# Editing a minibinder against a Weeksellaceae cyclic nucleotide-binding protein

The target was a cyclic nucleotide-binding protein from Weeksellaceae.

Target sequence: MLRSLGVFSDFELQLFNQNTKTKTVEKNEVLLSEGEISKSIFFIKTGALFQLQKIDDEEKIIDLNIQDDWVFNFDSLTNQIPSNIIIKSFAKSEVVELKLENLHKLISISQNFLQLNKIFNSLSTKIHIYDSNLNPTEKYDYLLKNKPQIIKIFPLNMIASYLKIRQETLSRVRANVIF

Starting binder sequence: MTYKERIKKEFKKLKKSKNKLNKKEGKIALKEIKKLRKEAEKEGDPEGLGMVTLYKIMVKYALKNS

Predicted starting complex, target first:
């Protein structure tokens, strides 16, 4: 987890552990509610989370998250505004929670925690899936190459919502890849 | 001074203020964040973008707690 973000001393690893909380979340447990201002960053040790937005009685998938992902609402966290999305557990999961107050504390103690910036450097690549000009086959191929475990964990309807294509279309794209 | 060195300098300033900012100080910091983000985008450097984002998070948190 932390060592994938940079080089840390044993003391800094202990500080990080002392300033985070590992907890178990049950299937469908809410980690961030609609209207809540995000104050935490989550890391998935085991299990899966997802992010959704409720629009006209539909739940649209904003993101699908697997083991070793850092999970948070970027806009709510960075701007300290109410969230328009919900973060939920898809399956019984073990997560590490880093609260903003503790992030401030860690950086105040050691500037070496500026290496935590890597948590935020991958967000721009996800824009391609949500708003891309890719056709459905290209979207599926991109997902298959970059996060194949999503296909194994999540049901077809959630993946289709995530890729912003119809479930019927995704079914055809998957059938053509097999054949 | 490189833009990454400027970001680190801004973090040191925030540490000296014990992570507290008034509204005037916050507006100045947010203007600097916009300049630093433009520089990081020009460089095309994910680390620079991550650093600016982290700095923005710290400033917004400090403003809320002032």
């Amino acid at each position: 987890m932390l060592r994938s973000l940079g080089v840390f001393s044993d003391f800094e690893l202990q500080l990080f552990n002392q300033n985070t909380k590992t907890k178990t979340v049950e299937k469908n447990e809410v980690l961030l509610s609609e209207g809540e201002i995000s104050k935490s960053i989550f890391f998935i040790k085991t299990g899966a989370l997802f992010q959704l937005q409720k629009i006209d009685d539909e739940e649209k998938i904003i993101d699908l998250n697997i083991q070793d992902d850092w999970v948070f609402n970027f806009d709510s966290l960075t701007n300290q505004i109410p969230s328009n999305i919900i973060i939920k557990s898809f399956a019984k999961s073990e997560v590490v929670e880093l609260k903003l107050e503790n992030l401030h504390k860690l950086i105040s103690i050691s500037q070496n925690f500026l290496q935590l910036n890597k948590i935020f450097n991958s967000l721009s690549t996800k824009i391609h899936i949500y708003d891309s000009n890719l056709n459905p086959t290209e979207k599926y191929d991109y997902l298959l190459k970059n996060k194949p475990q999503i296909i194994k964990i999540f049901p077809l309807n959630m993946i289709a919502s995530y890729l912003k294509i119809r479930q019927e279309t995704l079914s055809r794209v998957r059938a053509n890849v097999i054949f | 001074m490189t833009y990454k060195e400027r970001i680190k300098k801004e973090f040191k300033k925030l540490k000296k203020s014990k992570n507290k900012l008034n509204k005037k100080e916050g507006k100045i910091a947010l203007k600097e964040i916009k300049k630093l983000r433009k520089e990081a985008e020009k460089e095309g450097d994910p680390e620079g973008l991550g650093m600016v984002t982290l700095y923005k998070i710290m400033v917004k948190y400090a403003l809320k707690n002032s």

All structures and changes in binding were predicted by computation, and none was confirmed by measurement.

## K8E and P46L

Together, K8E and P46L made no appreciable difference to predicted binding. Position 8, in the binder's first helix, only grazed target Gln111 and Leu114, whichever charge it carried. In the third helix, leucine made less contact with target Asn121 than proline had, while binder Met51 gained contact with target Leu114. The starting design remained the template for further edits.

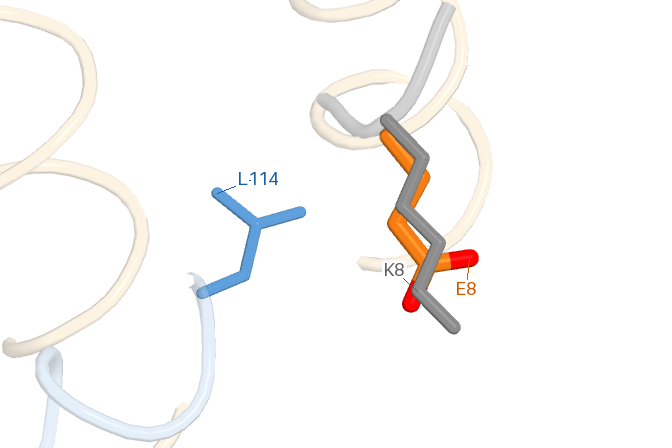
K8E beside target Leu114, with the old side chain gray, the new one orange and the target residue blue. Dashes in these pictures mark polar contacts in a single prediction; the description keeps to bonds found in a majority of the models.

## K15R, N19F, G50N and T53A

The K15R, N19F, G50N and T53A form was predicted to grip the target more tightly. Where Lys15 had rested against target Ser108, arginine hydrogen-bonded to the backbone of Ile107 and Ser108. Phe19, in a binder loop, gave up a hydrogen bond to target Ser108 but lay across His104, Ile107 and Ser108.

Binder Gly50 had scarcely reached target Asn117 and Phe120, whereas asparagine packed against both and hydrogen-bonded to Asn121. Binder Ala53 kept threonine's contacts with target Phe74 and Phe120. Added packing and hydrogen bonds probably helped, although no single edit could be credited. This candidate became the template.

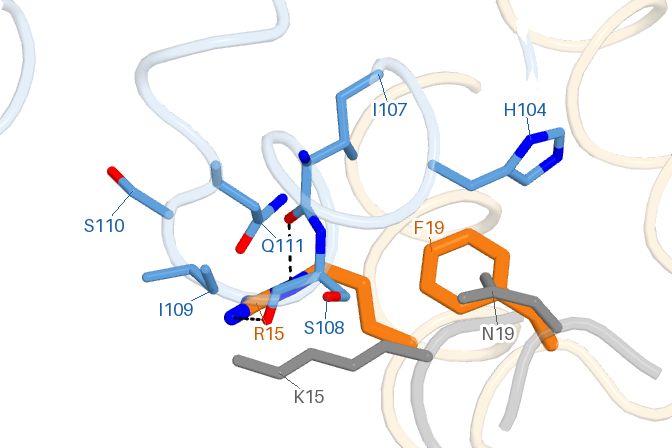
K15R and N19F near target His104, Ile107 and Ser108.

## R15N, N50V, M51S and K56Y

With R15N, N50V, M51S and K56Y present, the binder's hold was predicted to loosen greatly. No reliable bound structure emerged, so the new contacts were unknown. The replaced residues had supplied hydrogen bonds to target Ile107, Ser108, Asn121 and Asn79, along with packing against Asn117 and Phe120. Disturbing so much at once may have left too little to orient the binder, and the template was kept.

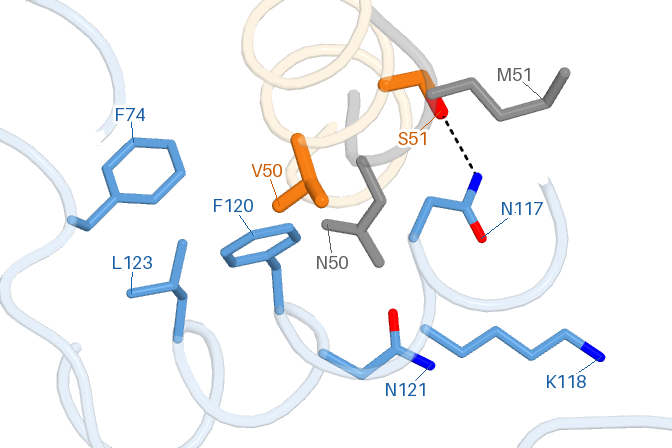
N50V and M51S with target Asn117, Phe120 and Asn121.

## Y61K

Against the target, the Y61K form was predicted to perform far worse than the template. Tyr61, late in the binder's third helix, had lain against target Glu101 and His104. Lysine retained only His104, despite having a charge complementary to the glutamate. A flexible chain apparently could not replace the broad aromatic ring, and the edit was dropped.

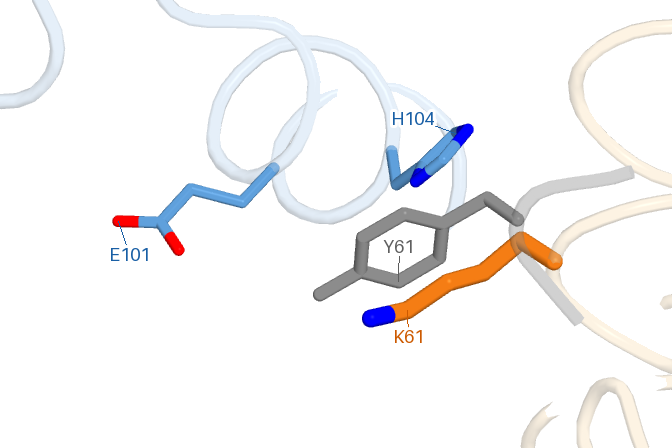
Y61K beside target Glu101 and His104.

## R15K, K56M, I57V and Y61F

When binding was assessed for R15K, K56M, I57V and Y61F, the candidate was predicted to bind less strongly than the template. Binder Lys15 lacked arginine's bonds to the target backbone, and Met56 exchanged a hydrogen bond to target Asn79 for packing against Phe74 and Thr78. Binder Val57 lost target Leu77 and Phe120, although both it and binder Phe61 reached target Leu100. The lost hydrogen bonds may have outweighed the new contacts. None of the edits was retained.

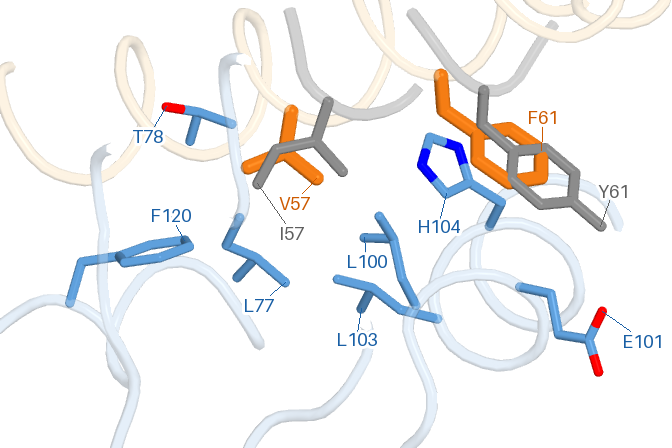
I57V and Y61F among target Thr78, Leu100, Glu101 and His104.

## K12L, K56T, Y61D and K64E

The edits K12L, K56T, Y61D and K64E made predicted binding far worse, and the complex could not be modelled with confidence. They removed the binder's Tyr61 ring and the lysines that had hydrogen-bonded to target Asn79 and Gln80. Aspartate near target Glu101 may also have been repelled. Any benefit from reversing the binder's positive charge near target Lys39 was insufficient, so the template stood.

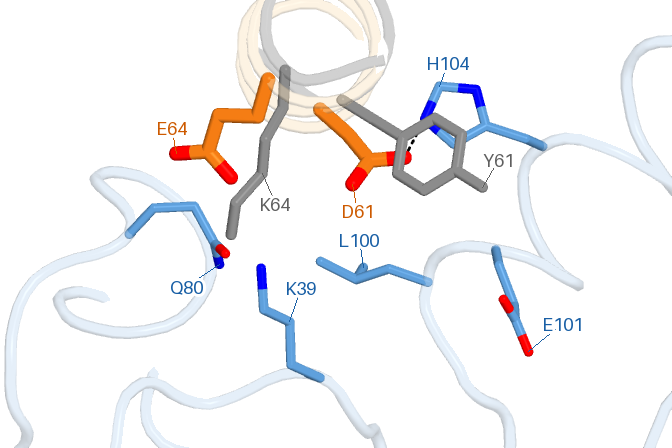
Y61D and K64E with target Lys39, Gln80, Glu101 and His104.

## Y61H

The Y61H form was predicted to grip the target less tightly. Histidine preserved the contacts with target Glu101 and His104 and even added Leu100, so the contacts alone did not explain the decline. Its smaller, more polar ring may have been a partial substitute for tyrosine, costing less than lysine had. The template kept Tyr61.

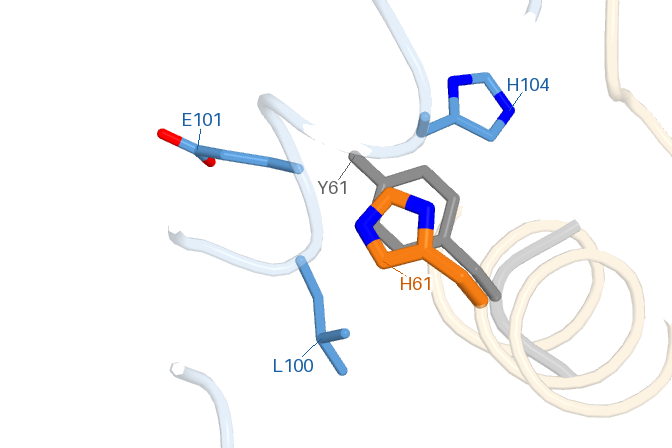
Y61H beside target Leu100, Glu101 and His104.

## L30F and K60H

Provided L30F and K60H were present, the binder's hold was expected to tighten. Binder Lys60 had hydrogen-bonded to the backbone of target Asn79; histidine instead bonded to that of Thr78 and nestled against Asn79 and Gln80. Elsewhere, binder Asn50 gained a hydrogen bond to the backbone of target Asn117, and binder Tyr61 gained one to target His104.

Position 30, in the binder's second helix, had no persistent target contact before or after. His60 was therefore the likelier contributor, but the edits were not tested separately. Both entered the template.

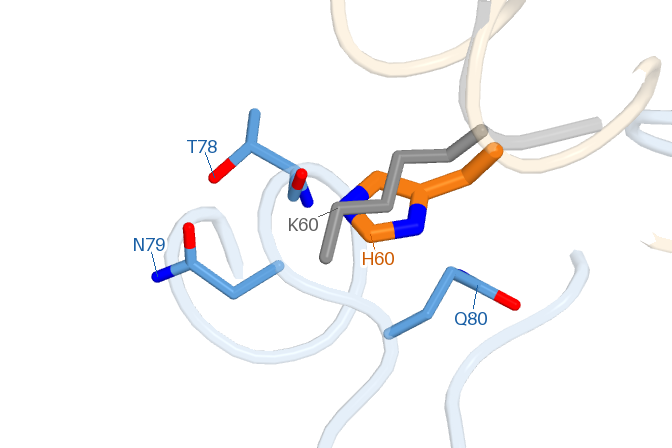
K60H beside target Thr78, Asn79 and Gln80.

## K8M, F11L, F19Y and Y61F

The K8M, F11L, F19Y and Y61F form performed far worse against the target than the template in the predictions. Binder Met8 traded a hydrogen bond with target Gln111 for contact with Leu114. Binder Leu11 and Tyr19 both lost target Ile107, while binder Tyr19 and Phe61 both lost target His104. These seemingly conservative edits thus uncovered part of a target helix, a plausible cause of the decline, and were discarded.

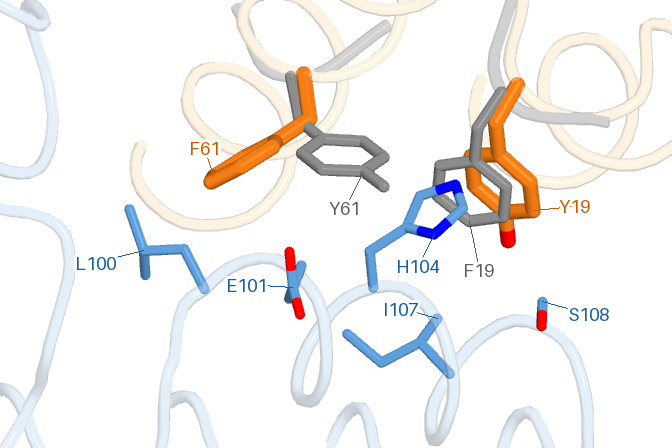
Y61F and F19Y near target Glu101, His104, Ile107 and Ser108.

## Y55L

Assessed for binding, the Y55L candidate was predicted to bind more strongly than the template. Neither tyrosine nor leucine at this third-helix position made lasting contact with the target, so the contacts offered no explanation. Leucine favors helices and might have steadied the one carrying most of the interface. The edit was carried forward.

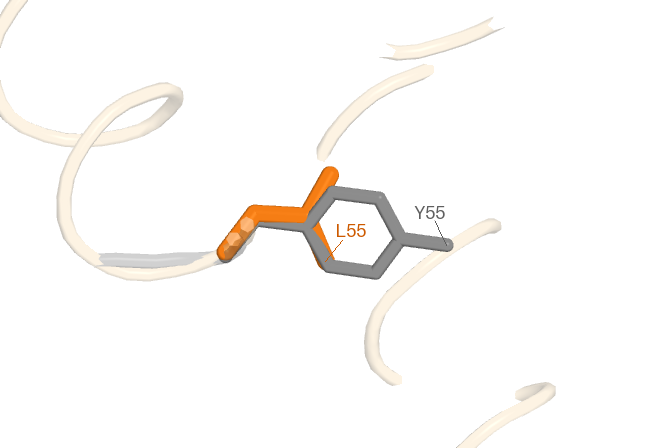
Y55L in the binder, with no target residue near enough to be drawn.

## E47Q

The E47Q edit left predicted binding about the same. Glutamate, early in the binder's third helix, had brushed target Asn117, and glutamine brushed Asn117 and Lys118. Charge seemed to matter little at this peripheral site, and the template was unchanged.

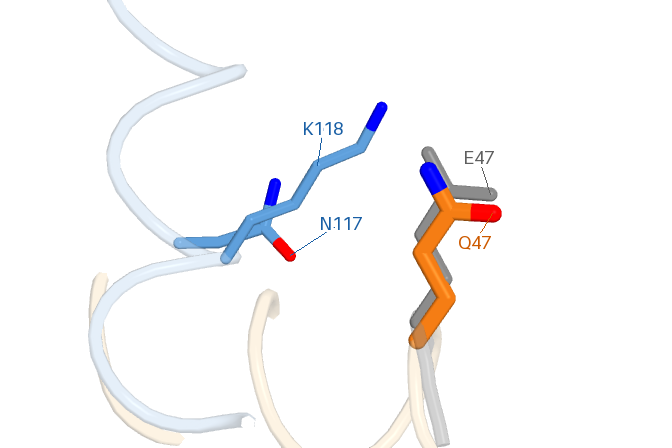
E47Q near target Asn117 and Lys118.

## I57V and M58Q

The I57V and M58Q form was predicted to grip the target far less tightly. Shortening binder Ile57 again cost contact with target Leu77 and Phe120. Glutamine in place of binder Met58 still met target His104 and Ile107 but lost Leu103, and binder Tyr61 lost its hydrogen bond. A smaller side chain beside a more polar one probably fitted this largely hydrophobic surface poorly. Neither edit was kept.

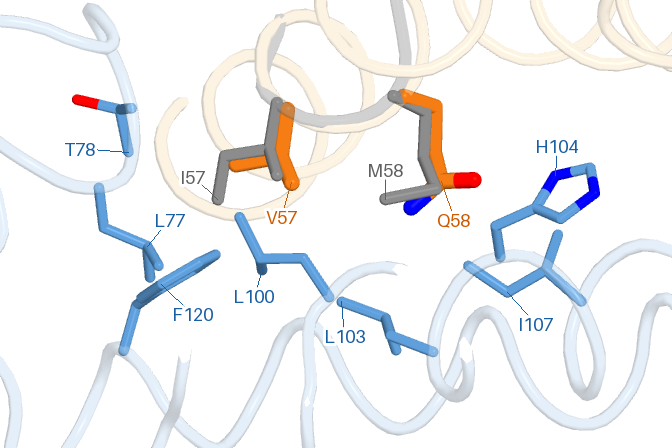
I57V and M58Q among target Leu77, Leu103, Ile107 and Phe120.

## N50H and Y61K

With N50H and Y61K in place, the binder's modelled hold loosened greatly. The binder shifted on the target, and its His50 reached target Thr78 and bonded to Asn117 but lacked asparagine's bond to Asn121. Binder Lys61 hydrogen-bonded to target His104 without reproducing tyrosine's packing. Because Y61K alone had been very costly, the effect of N50H remained uncertain. The template was retained.

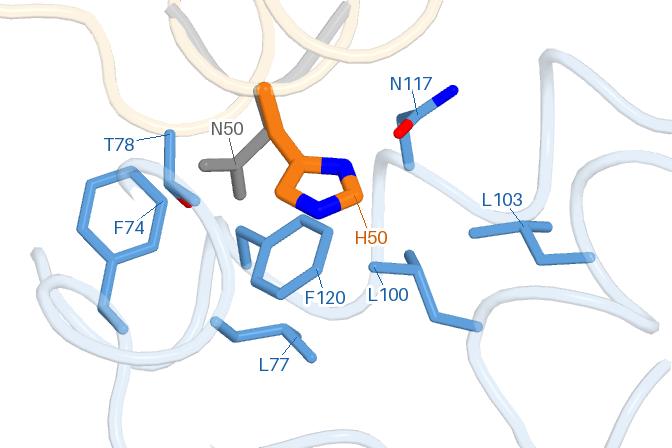
N50H near target Thr78, Asn117 and Phe120, with the old binder superimposed on the new pose.

## Y61H on the updated template

Against the target, this Y61H form was predicted to perform worse than the template. Histidine kept its packing and hydrogen bond with target His104 but lost Leu100 and Glu101. The hydrogen bond thus appeared insufficient without tyrosine's larger ring, and the edit was again set aside.

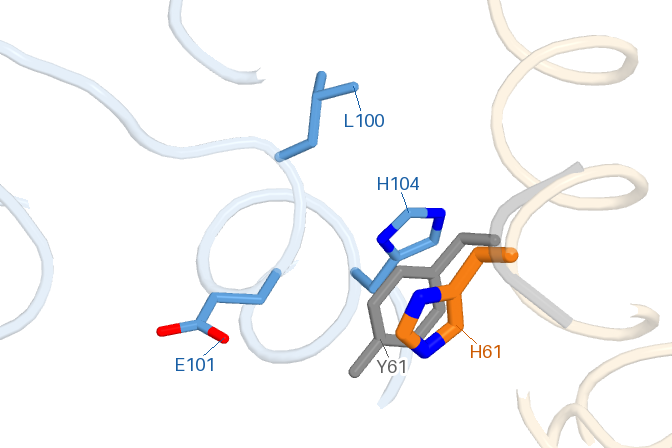
Y61H with target Leu100, Glu101 and His104.

## R15H and L54S

When the R15H and L54S candidate was assessed, it was predicted to bind far less strongly than the template, with no dependable bound arrangement. Binder Leu54 had sat among target Leu103, Ile107, Leu114 and Asn117, a mostly nonpolar patch that small, polar serine would be unlikely to fill. Histidine may also have been too short to make the bonds from binder Arg15 to the target backbone. Both edits were rejected.

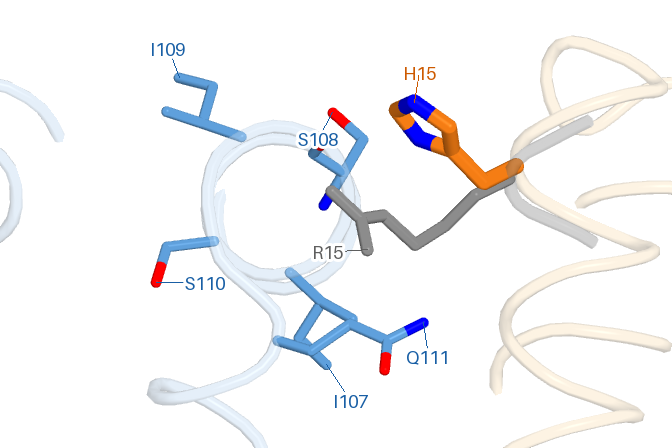
R15H with target Ile107, Ser108 and Gln111.

## F11I, R15L, A53T and M58Y

Combining F11I, R15L, A53T and M58Y made predicted binding far worse. Binder Ile11 only skimmed target Leu114, and binder Leu15 could not supply arginine's hydrogen bonds. Binder Thr53 added contact with target Thr78, and binder Tyr58 bonded to the backbone of target His104, but the binder's Phe19 and Leu54 each lost existing contacts. The additions apparently failed to repay these losses, so the template stood.

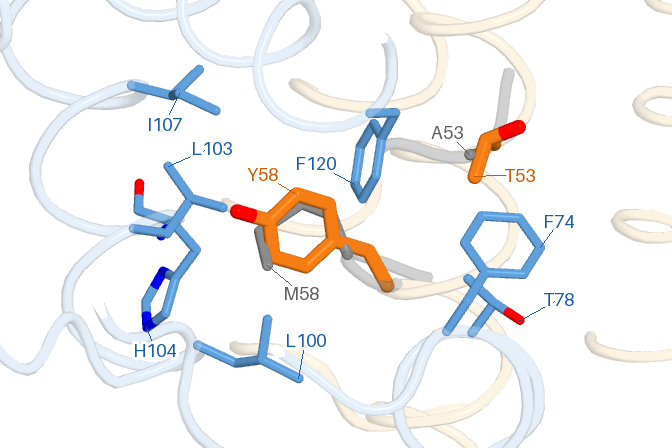
M58Y and A53T among target Phe74, Thr78, His104 and Phe120.

## K12R, M58Y, H60R and K64L

The K12R, M58Y, H60R and K64L form was predicted to grip the target much less tightly. Binder Arg60 reproduced histidine's contacts, while Arg12 drew back from target Gln111 and binder Leu64 made no stable contact. Binder Tyr58 again bonded to the backbone of target His104, and again binder Phe19 and Leu54 lost target Ile107 and Leu103, respectively. The repetition suggested that the bulky ring displaced its neighbors, although M58Y was never tested alone. The candidate was dropped.

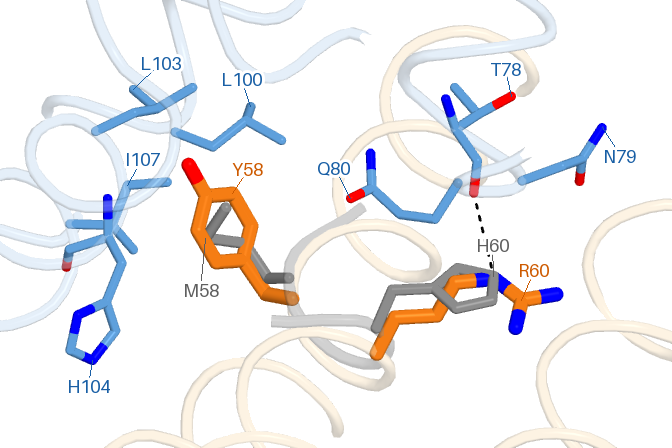
M58Y and H60R near target Thr78, Asn79, Leu103 and His104.

## K12H, L54Y, Y61S and K64L

Once K12H, L54Y, Y61S and K64L were present, the binder's hold was expected to loosen sharply. Binder Tyr54 extended to target Leu116 and Phe120 and bonded to the backbone of Phe113, while binder Leu64 met target Leu100. However, binder His12 made little contact with target Gln111, and binder Ser61 lost packing against target Glu101 and His104 despite forming hydrogen bonds. Losing the ring at position 61 was a plausible cause, leaving the effect of L54Y unresolved. The template was kept.

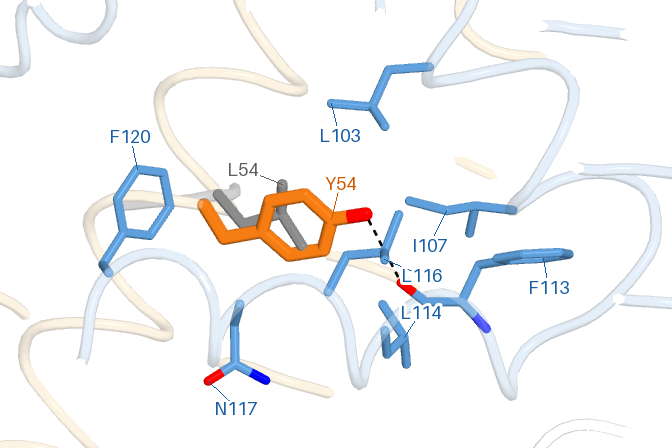
L54Y among target Leu103, Ile107, Phe113, Leu114 and Phe120.

## The final design

The best design carried K15R, N19F, L30F, G50N, T53A, Y55L and K60H. It was predicted to bind far better than the starting binder, and its interface was modelled with confidence.

Final binder sequence: MTYKERIKKEFKKLRKSKFKLNKKEGKIAFKEIKKLRKEAEKEGDPEGLNMVALLKIMVHYALKNS

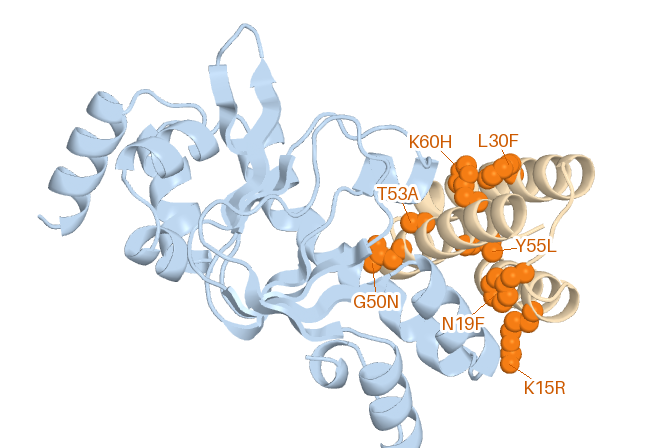
The final complex, with the target pale blue, the binder pale orange and side chains that differ from the start as orange spheres.

## What the target wanted from a binder

The predictions favored a nonpolar face on the binder's third helix, with Ala53, Leu54, Ile57 and Met58 covering target Phe74, Leu77, Leu100, Leu103, Ile107, Leu114 and Phe120. Hydrogen bonds bordered this face, running from binder Asn50 to target Asn117 and Asn121, and from binder Lys56 and His60 to target Asn79 and Thr78. Around target Ile107 and Ser108, the favored binder offered a long hydrogen-bond donor, Arg15, and an aromatic ring, Phe19.

Single edits gave the clearest evidence, favoring tyrosine over histidine or lysine at binder position 61, and leucine over tyrosine at position 55, outside the interface. Combined edits argued less directly against shrinking the binder's Leu54 or Ile57, putting polar or bulky residues in place of Met58, or giving up Arg15. New hydrogen bonds did not rescue predicted binding in candidates that sacrificed the Tyr61 ring or disturbed the nonpolar packing.